# Side-chain substitutions in a minibinder for a RovC-like DNA-binding domain

The starting design is a 64-residue minibinder aimed at a bacterial protein, the T6SS transcription factor RovC-like DNA binding domain-containing protein. All structures and binding effects here are computed, not measured.

Target sequence: MPNLPLDPDVADEAPTGPELTAYDQEHLVTYLRLLDANAEGADWEEVARIVLHIDPSREPERARCAFDSHLARAKWMTASGYRNLLRPGNTN

Starting design: MNEEPFRIWLYQNKSILRKHLKIIREQGLLGDEIDLSGYSEKERMLIINIVALVRSGEIDLDFQ

Modelled complex:
């Protein structure tokens, strides 16, 4: 498996769909930071700035899209997607 | 702004996480599906990160 980057560049929109992607595997720390900040009650604008490195005062639509999609993906990972990551032998 | 808070969190919780990592390692070796239903969203995502780090070889299960 590739190294787990700790603060990779984020796309404007997280992946969608039922299968784990390489992007997801590279952004596991990003998803953790999003869920941790969300559990602490952090404002979405602060999270976008600090975790996603997108300034909502300069790029509000981009920041909101990235925040919403990555938070939703992080939640999907904890509910369903982790099963694809943790299953051995799934090469297809 | 780097991953230092994440590493600090791991260190502070490693005894709790060691129990969970043992189960995940055994299930991964035997091909069993790992059930995280008893954990919060944050705990689940933390466990997922740790499994990825162990599989990549970046940490061992004892957090040395």
């Amino acid at each position: 498996m590739p190294n787990l980057p700790l603060d990779p560049d984020v796309a404007d929109e997280a992946p969608t769909g039922p299968e784990l992607t390489a992007y997801d595997q590279e952004h596991l720390v990003t998803y953790l930071r999003l869920l941790d900040a969300n559990a602490e009650g952090a404002d979405w604008e602060e999270v976008a700035r600090i975790v996603l490195h997108i300034d909502p005062s300069r790029e509000p639509e981009r920041a909101r899209c990235a925040f919403d999609s990555h938070l939703a993906r992080a939640k999907w990972m904890t509910a369903s997607g982790y099963r694809n990551l943790l299953r051995p032998g799934n090469t297809n | 702004m780097n991953e230092e808070p994440f590493r600090i969190w791991l260190y502070q919780n490693k005894s709790i996480l060691r129990k969970h990592l043992k189960i995940i390692r055994e299930q991964g070796l035997l091909g069993d599906e790992i059930d995280l239903s008893g954990y919060s969203e944050k705990e689940r995502m933390l466990i997922i990160n740790i499994v990825a780090l162990v599989r990549s070889g970046e940490i061992d299960l004892d957090f040395q």

The binder rests mainly on its third helix. There, M45 sits among target L28, Y31, L32, L35, M77 and T78, a largely hydrophobic patch on the target's helices. Binder L46 and I48 pack alongside, and N49 hydrogen-bonds to the backbone of target L28 and V29. Salt bridges join binder K42 to target D36 and binder E33 to target R83, while the first helix touches target L6 through E3. Below, target residues are always marked as such, and all others belong to the binder.

Round 1. The L53Y+R55L variant is likely to bind about as well as the starting design, which remains the running best. On helix 3, Y53 keeps the contact with target L4 and adds a hydrogen bond to its backbone. L55 gives up arginine's bonds to the backbone of target L85 and L86 and touches target P88 instead. Gain and loss may cancel.

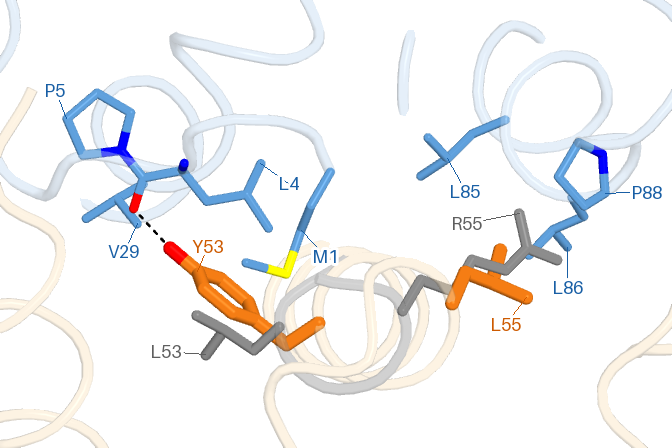
R55L and L53Y near target L4, L85, L86 and P88, with old side chains in gray, new ones in orange and target residues in blue. Here and below, any dashes link polar atoms that lie close in one sampled model; only those that persist from model to model count as bonds in the text.

Round 2. M45E+N49W probably makes a far worse binder, with no reliable placement on the target. Burying a charge in methionine's hydrophobic patch would be costly, and tryptophan is unlikely to reproduce the hydrogen bonds of the small N49 amide. Either could be responsible.

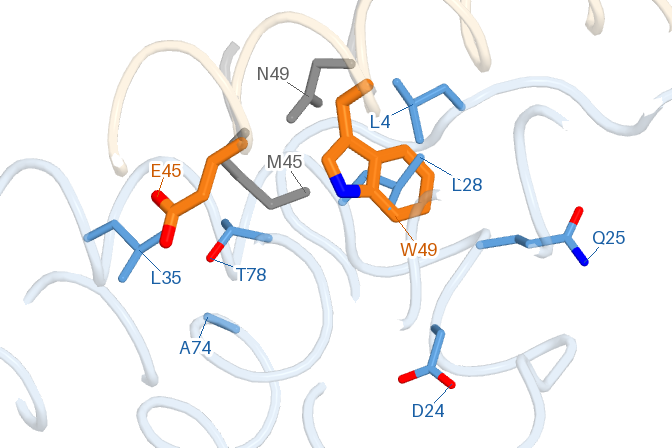
N49W and M45E, laid onto the earlier pose, near target L28, L35 and T78.

Round 3. The predicted affinity of R44K+R55K+Q64N comes out about even with the running best, which stays. K44 still touches target T78 but loses the hydrogen bond to its backbone, and K55 bonds to target L85 but no longer to target L86. Position 64 has no lasting contact either way. These arginine bonds appear dispensable.

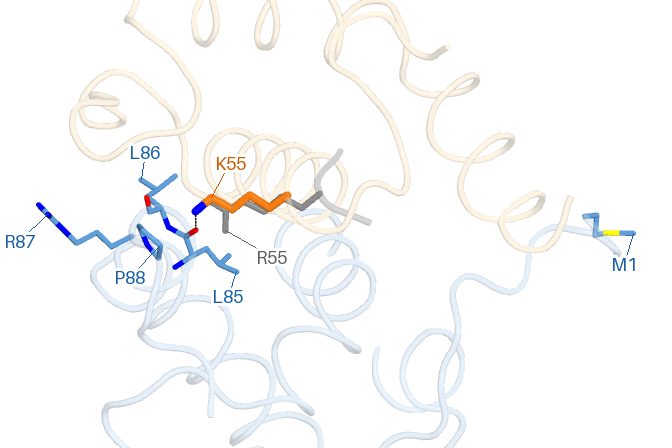
R55K beside target L85, L86, R87 and P88.

Round 4. With E3Y+P5V, the interface is likely far better, and this becomes the running best. Where E3 touched target L6, Y3 packs against target L28 and hydrogen-bonds to the backbone of target Q25. V5 reaches target L4, whereas proline had no stable partner. The binder shifts, and L53 leaves target L4. Better hydrophobic contact from helix 1 plausibly explains the gain, though neither substitution is tested alone.

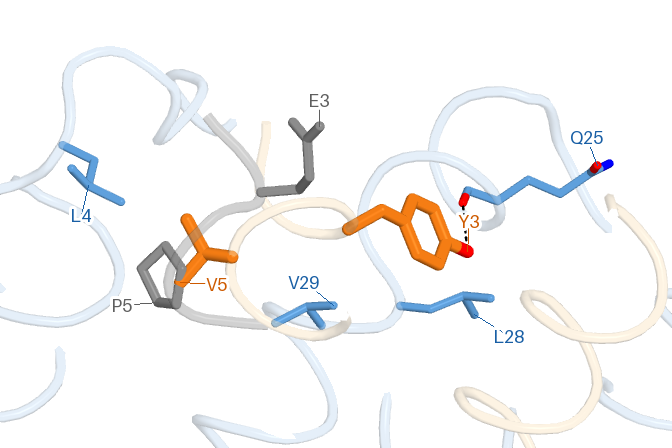
E3Y and P5V near target L4, Q25 and L28, with the old binder laid onto the new pose.

Round 5. Built into the running best, N2D+K42G+N49D is predicted to loosen binding greatly, leaving no dependable pose. N2 had hydrogen-bonded to target T30 and K42 had paired with target D36, a salt bridge glycine cannot make. Aspartate also lacks the hydrogen-bond donor of N49 and would bring a charge next to target L28 and V29.

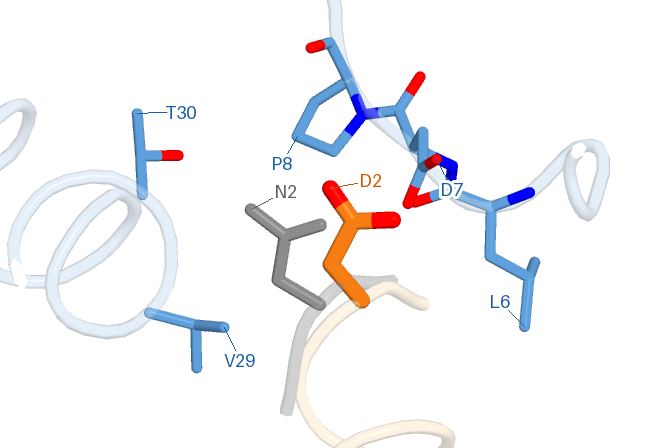
N2D, laid onto the earlier pose, near target P8, V29 and T30.

Round 6. The computed verdict on Y3K+L29S+E41R is sharply reduced binding, and the complex is too uncertain to inspect. Lysine removes the ring that lay against target L28, while arginine puts a like charge where E41 paired with target K75. L29 only grazed target L86, although replacing it could affect the binder's own fold.

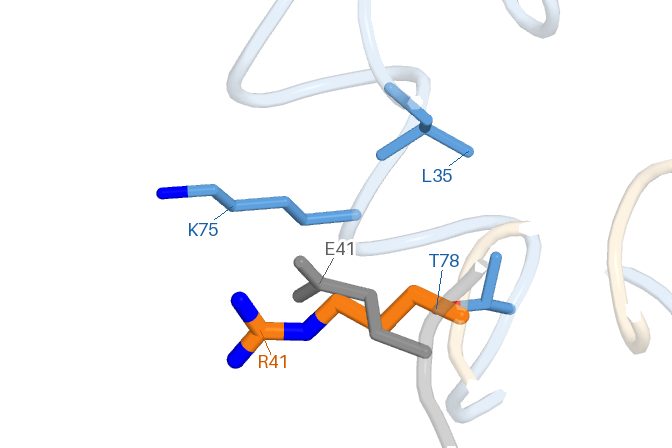
E41R beside target L35, K75 and T78.

Round 7. The N2L+M45V+I48Q variant is likely to bind far less avidly than the running best, and it finds no convincing pose. Leucine cannot make N2's bond to target T30, and valine is probably too short to fill methionine's place. Glutamine brings a polar group to where I48 met target L28, M77 and Y82.

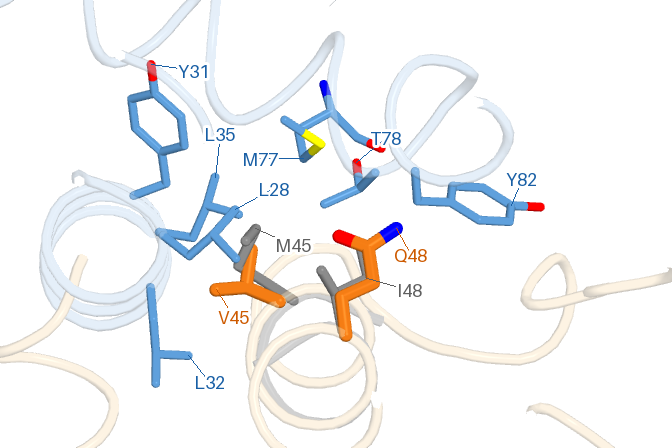
M45V and I48Q, laid onto the earlier pose, among target L28, L32, M77 and Y82.

Round 8. N49T+R55K is probably a much worse binder. T49 loses the bonds to the backbone of target L28 and V29 and only brushes the former, while K55 lets go of target L86. Since R55K was tolerated in round 3, albeit in an earlier design, suspicion falls on threonine's shorter reach.

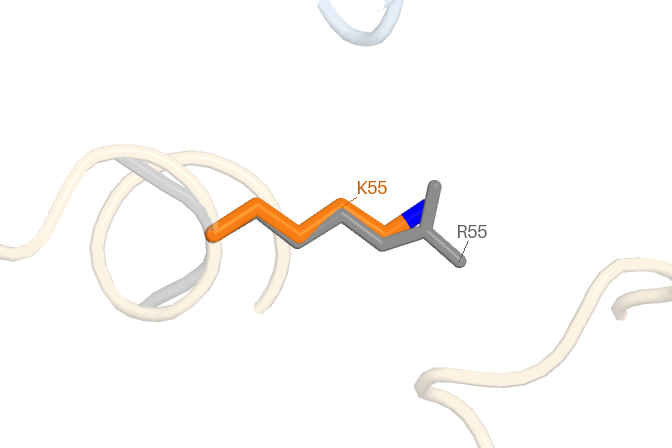
R55K, with the old binder laid onto the new pose.

Round 9. The modelled affinity of R44N+N49W+V51I comes out far behind the running best. W49 finds hydrophobic partners in target L20, L28, M77 and L85 but loses asparagine's hydrogen bonds. N44 and I51 scarcely reach their old partners, target T78 and L86 respectively. The pose shifts, perhaps to make room for the bulky ring.

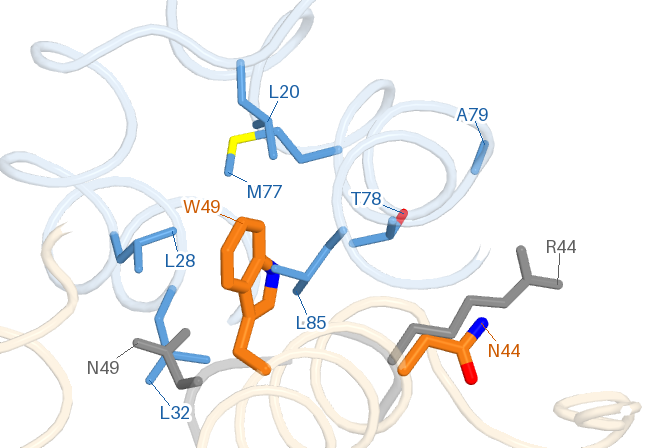
N49W and R44N near target L20, L28, M77, T78 and L85.

Round 10. With I34L+M45Y+L46G, the interface is likely far worse, and no trustworthy pose emerges. Glycine removes the side chain that met target L32 and tends to destabilize helices. Tyrosine may push a hydroxyl into the hydrophobic patch, and leucine reshapes a loop residue that touched target Y82 and L86.

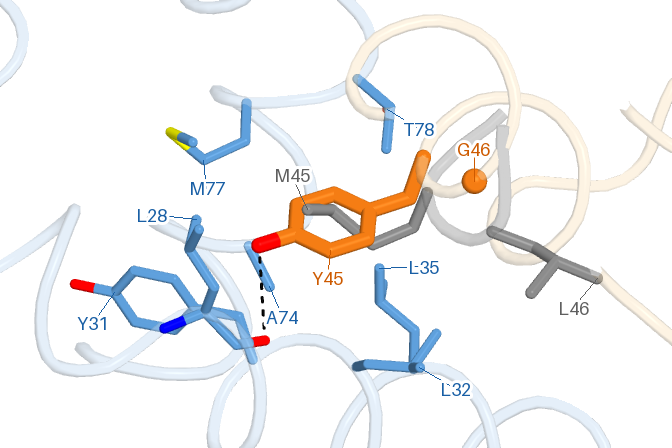
M45Y and L46G among target L28, Y31, L32, L35 and M77.

Round 11. Introduced into the running best, N2L+V5I+I34Y is expected to weaken binding severely. L2 keeps target V29 but loses target P8 and the hydrogen bond to target T30. I5 no longer holds target L4, and Y34 retains target Y82 but not target L86. Contact thins at all three sites, so the blame cannot be assigned.

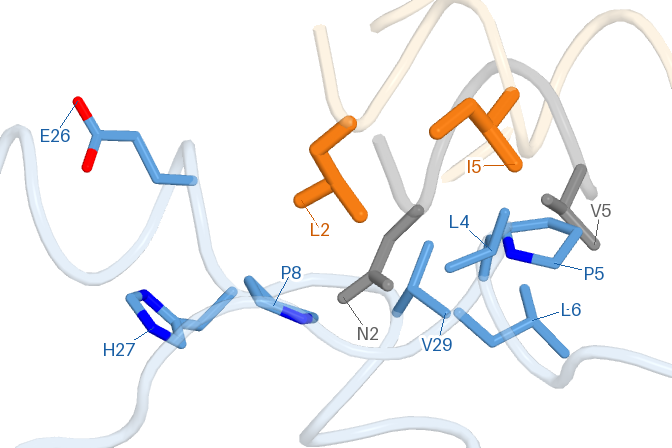
N2L and V5I near target L4, P8 and V29.

Round 12. The predicted verdict on Y3T+F6Y+L46Q is reduced binding. T3 loses tyrosine's hold on target Q25 and L28, which looks like the clearest cost. Y6 keeps target V29 while trading target L32 for target L6, and Q46 still touches target L32, though with a more polar side chain.

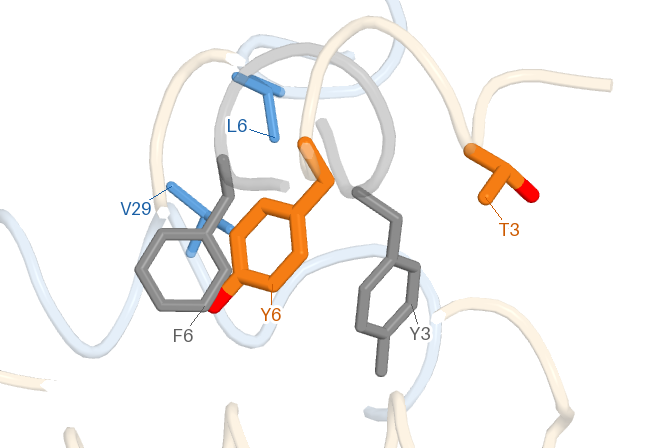
F6Y and Y3T near target L6 and V29, with the old binder laid onto the new pose.

Round 13. The I48W+N49V+V51W variant is likely to bind much less avidly, and its position on the target is unresolved. Valine cannot form the side-chain hydrogen bonds of N49. Two tryptophans may also crowd the face of helix 3 that lay against target L28, M77, Y82 and L86.

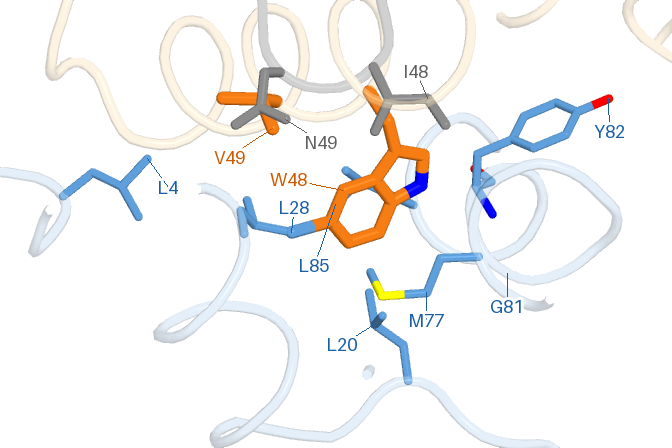
I48W and N49V near target L28, M77, Y82 and L85.

Round 14. N2S+M45F+R55L is probably a better binder and becomes the running best. F45 meets the same target residues as methionine, and its nonpolar ring may fill the patch more fully. S2 trades asparagine's contacts for a backbone hydrogen bond with target Q25, while L55 loses target L86. The pose also shifts, so no single substitution can take the credit.

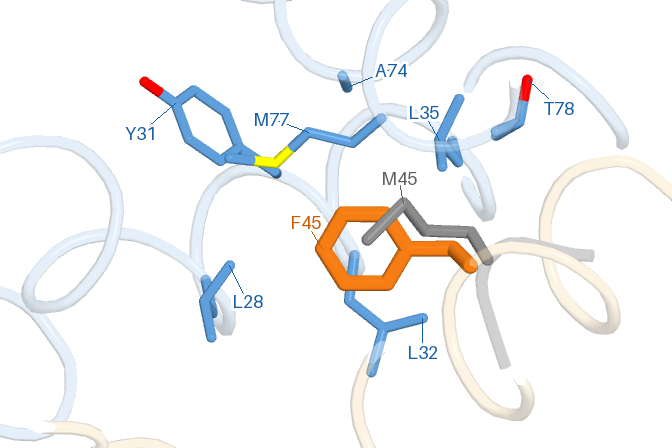
M45F among target L28, Y31, L32, L35, M77 and T78.

Round 15. The predicted affinity of V5P+L30D comes out behind the running best. Proline keeps target L6 and adds target P5 and E26, but both it and E4 lose target L4. Position 30 has no lasting target contact before or after, so the contacts leave the cause unsettled.

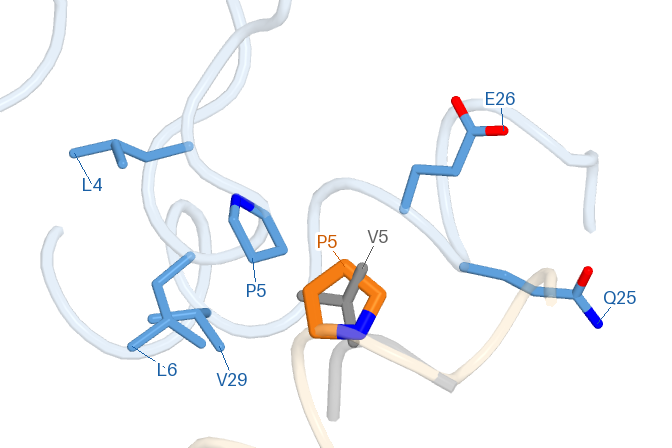
V5P near target L4, P5, L6 and E26.

Round 16. With V5L+L55Y, the interface is likely worse than that of the running best. The longer L5 moves from target L4 and L6 to target P5 and P8, and E4 again loses target L4. Y55 gains contact with target L86 and P88, a reminder that added contacts need not improve a prediction.

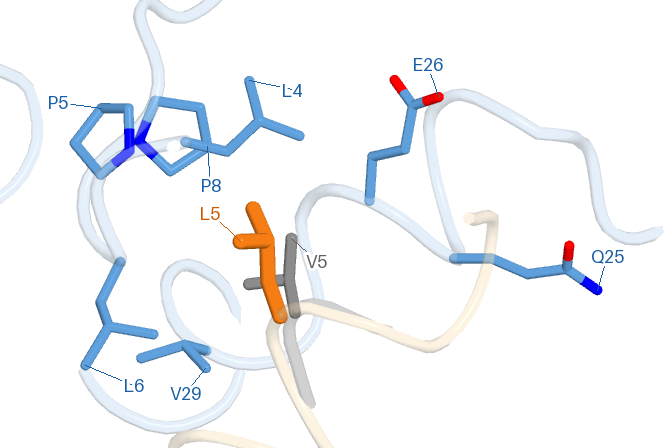
V5L near target L4, P5, L6 and P8.

Round 17. Engineered into the running best, V5L+F6V+L36Y is predicted to loosen binding drastically, with no credible pose. V5 had touched target L4 and L6, and F6 had covered target L28, which valine may be too small to reach. L36 had no regular target partner, so tyrosine's effect there is unclear.

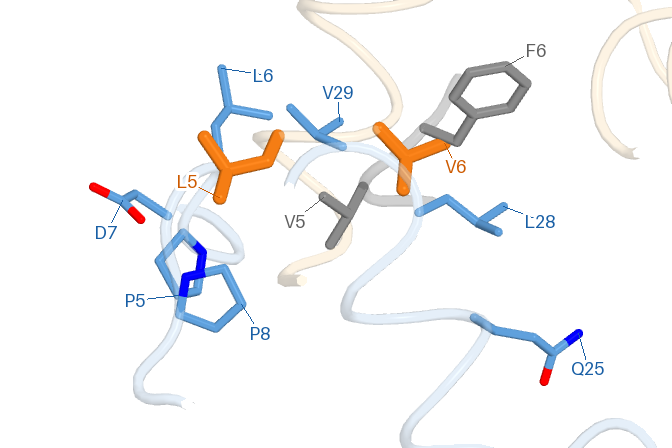
V5L and F6V, laid onto the earlier pose, near target L6, L28 and V29.

Round 18. The computed verdict on M1S+V5P+I48L is improved binding, and all three are kept. L48 retains target Y82 and T78 and adds target R83. S1 drops methionine's contacts with target L20 and Q25, while neighbouring S2 now lies against target A22 and Q25 and bonds backbone to backbone with target E26. Proline leaves target L4 and L6 for target P5 and E26. V5P also appeared in the less favored variant of round 15, so the accompanying substitutions seem to matter.

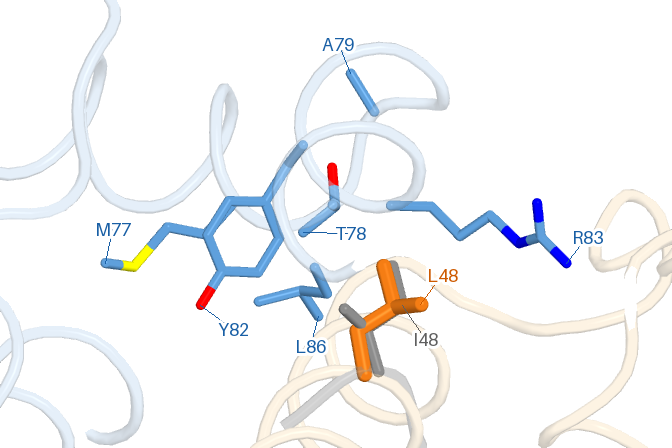
I48L beside target T78, Y82 and R83.

The round 18 variant is the best overall and is predicted to bind far better than the start. It carries M1S+N2S+E3Y+M45F+I48L+R55L, with position 5 back at its original proline.

Final design: SSYEPFRIWLYQNKSILRKHLKIIREQGLLGDEIDLSGYSEKERFLILNIVALVLSGEIDLDFQ

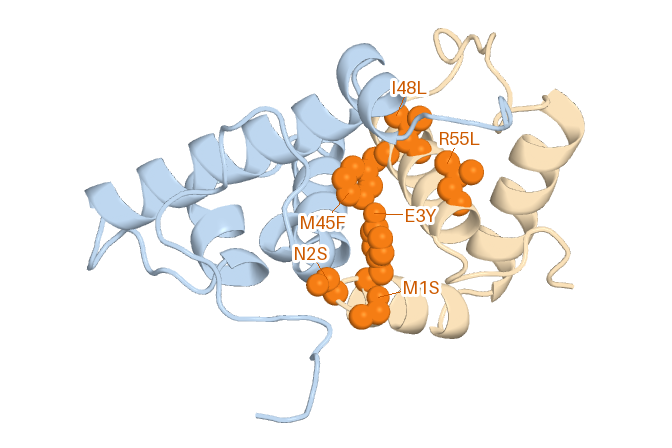
The final complex, with the target in pale blue, the binder in pale orange and side chains that differ from the start as orange spheres.

The predictions favor a binder that lays a nonpolar face of helix 3 across the patch around target L28, L32 and T78. Position 45 is central and suits a large hydrophobic side chain, phenylalanine or methionine, supported by leucine at 46 and leucine or isoleucine at 48. Position 49 favors asparagine, which hydrogen-bonds to target Y82 in the final model. Every variant replacing it is predicted to be far worse, although each carries other substitutions too.

Near the N-terminus, the favored designs have tyrosine at 3 against target Q25 and L28, phenylalanine at 6, and a small polar residue at 2. Position 5 takes valine or proline depending on context, and position 55 seems not to need its arginine. At the rim, E41 and K42 complement target K75 and D36. The predictions argue against removing or reversing those charges, against small or polar side chains at 45, 46 and 48, and against tryptophan at 48, 49 or 51, with the caution that all of this is inferred from substitutions made in combination.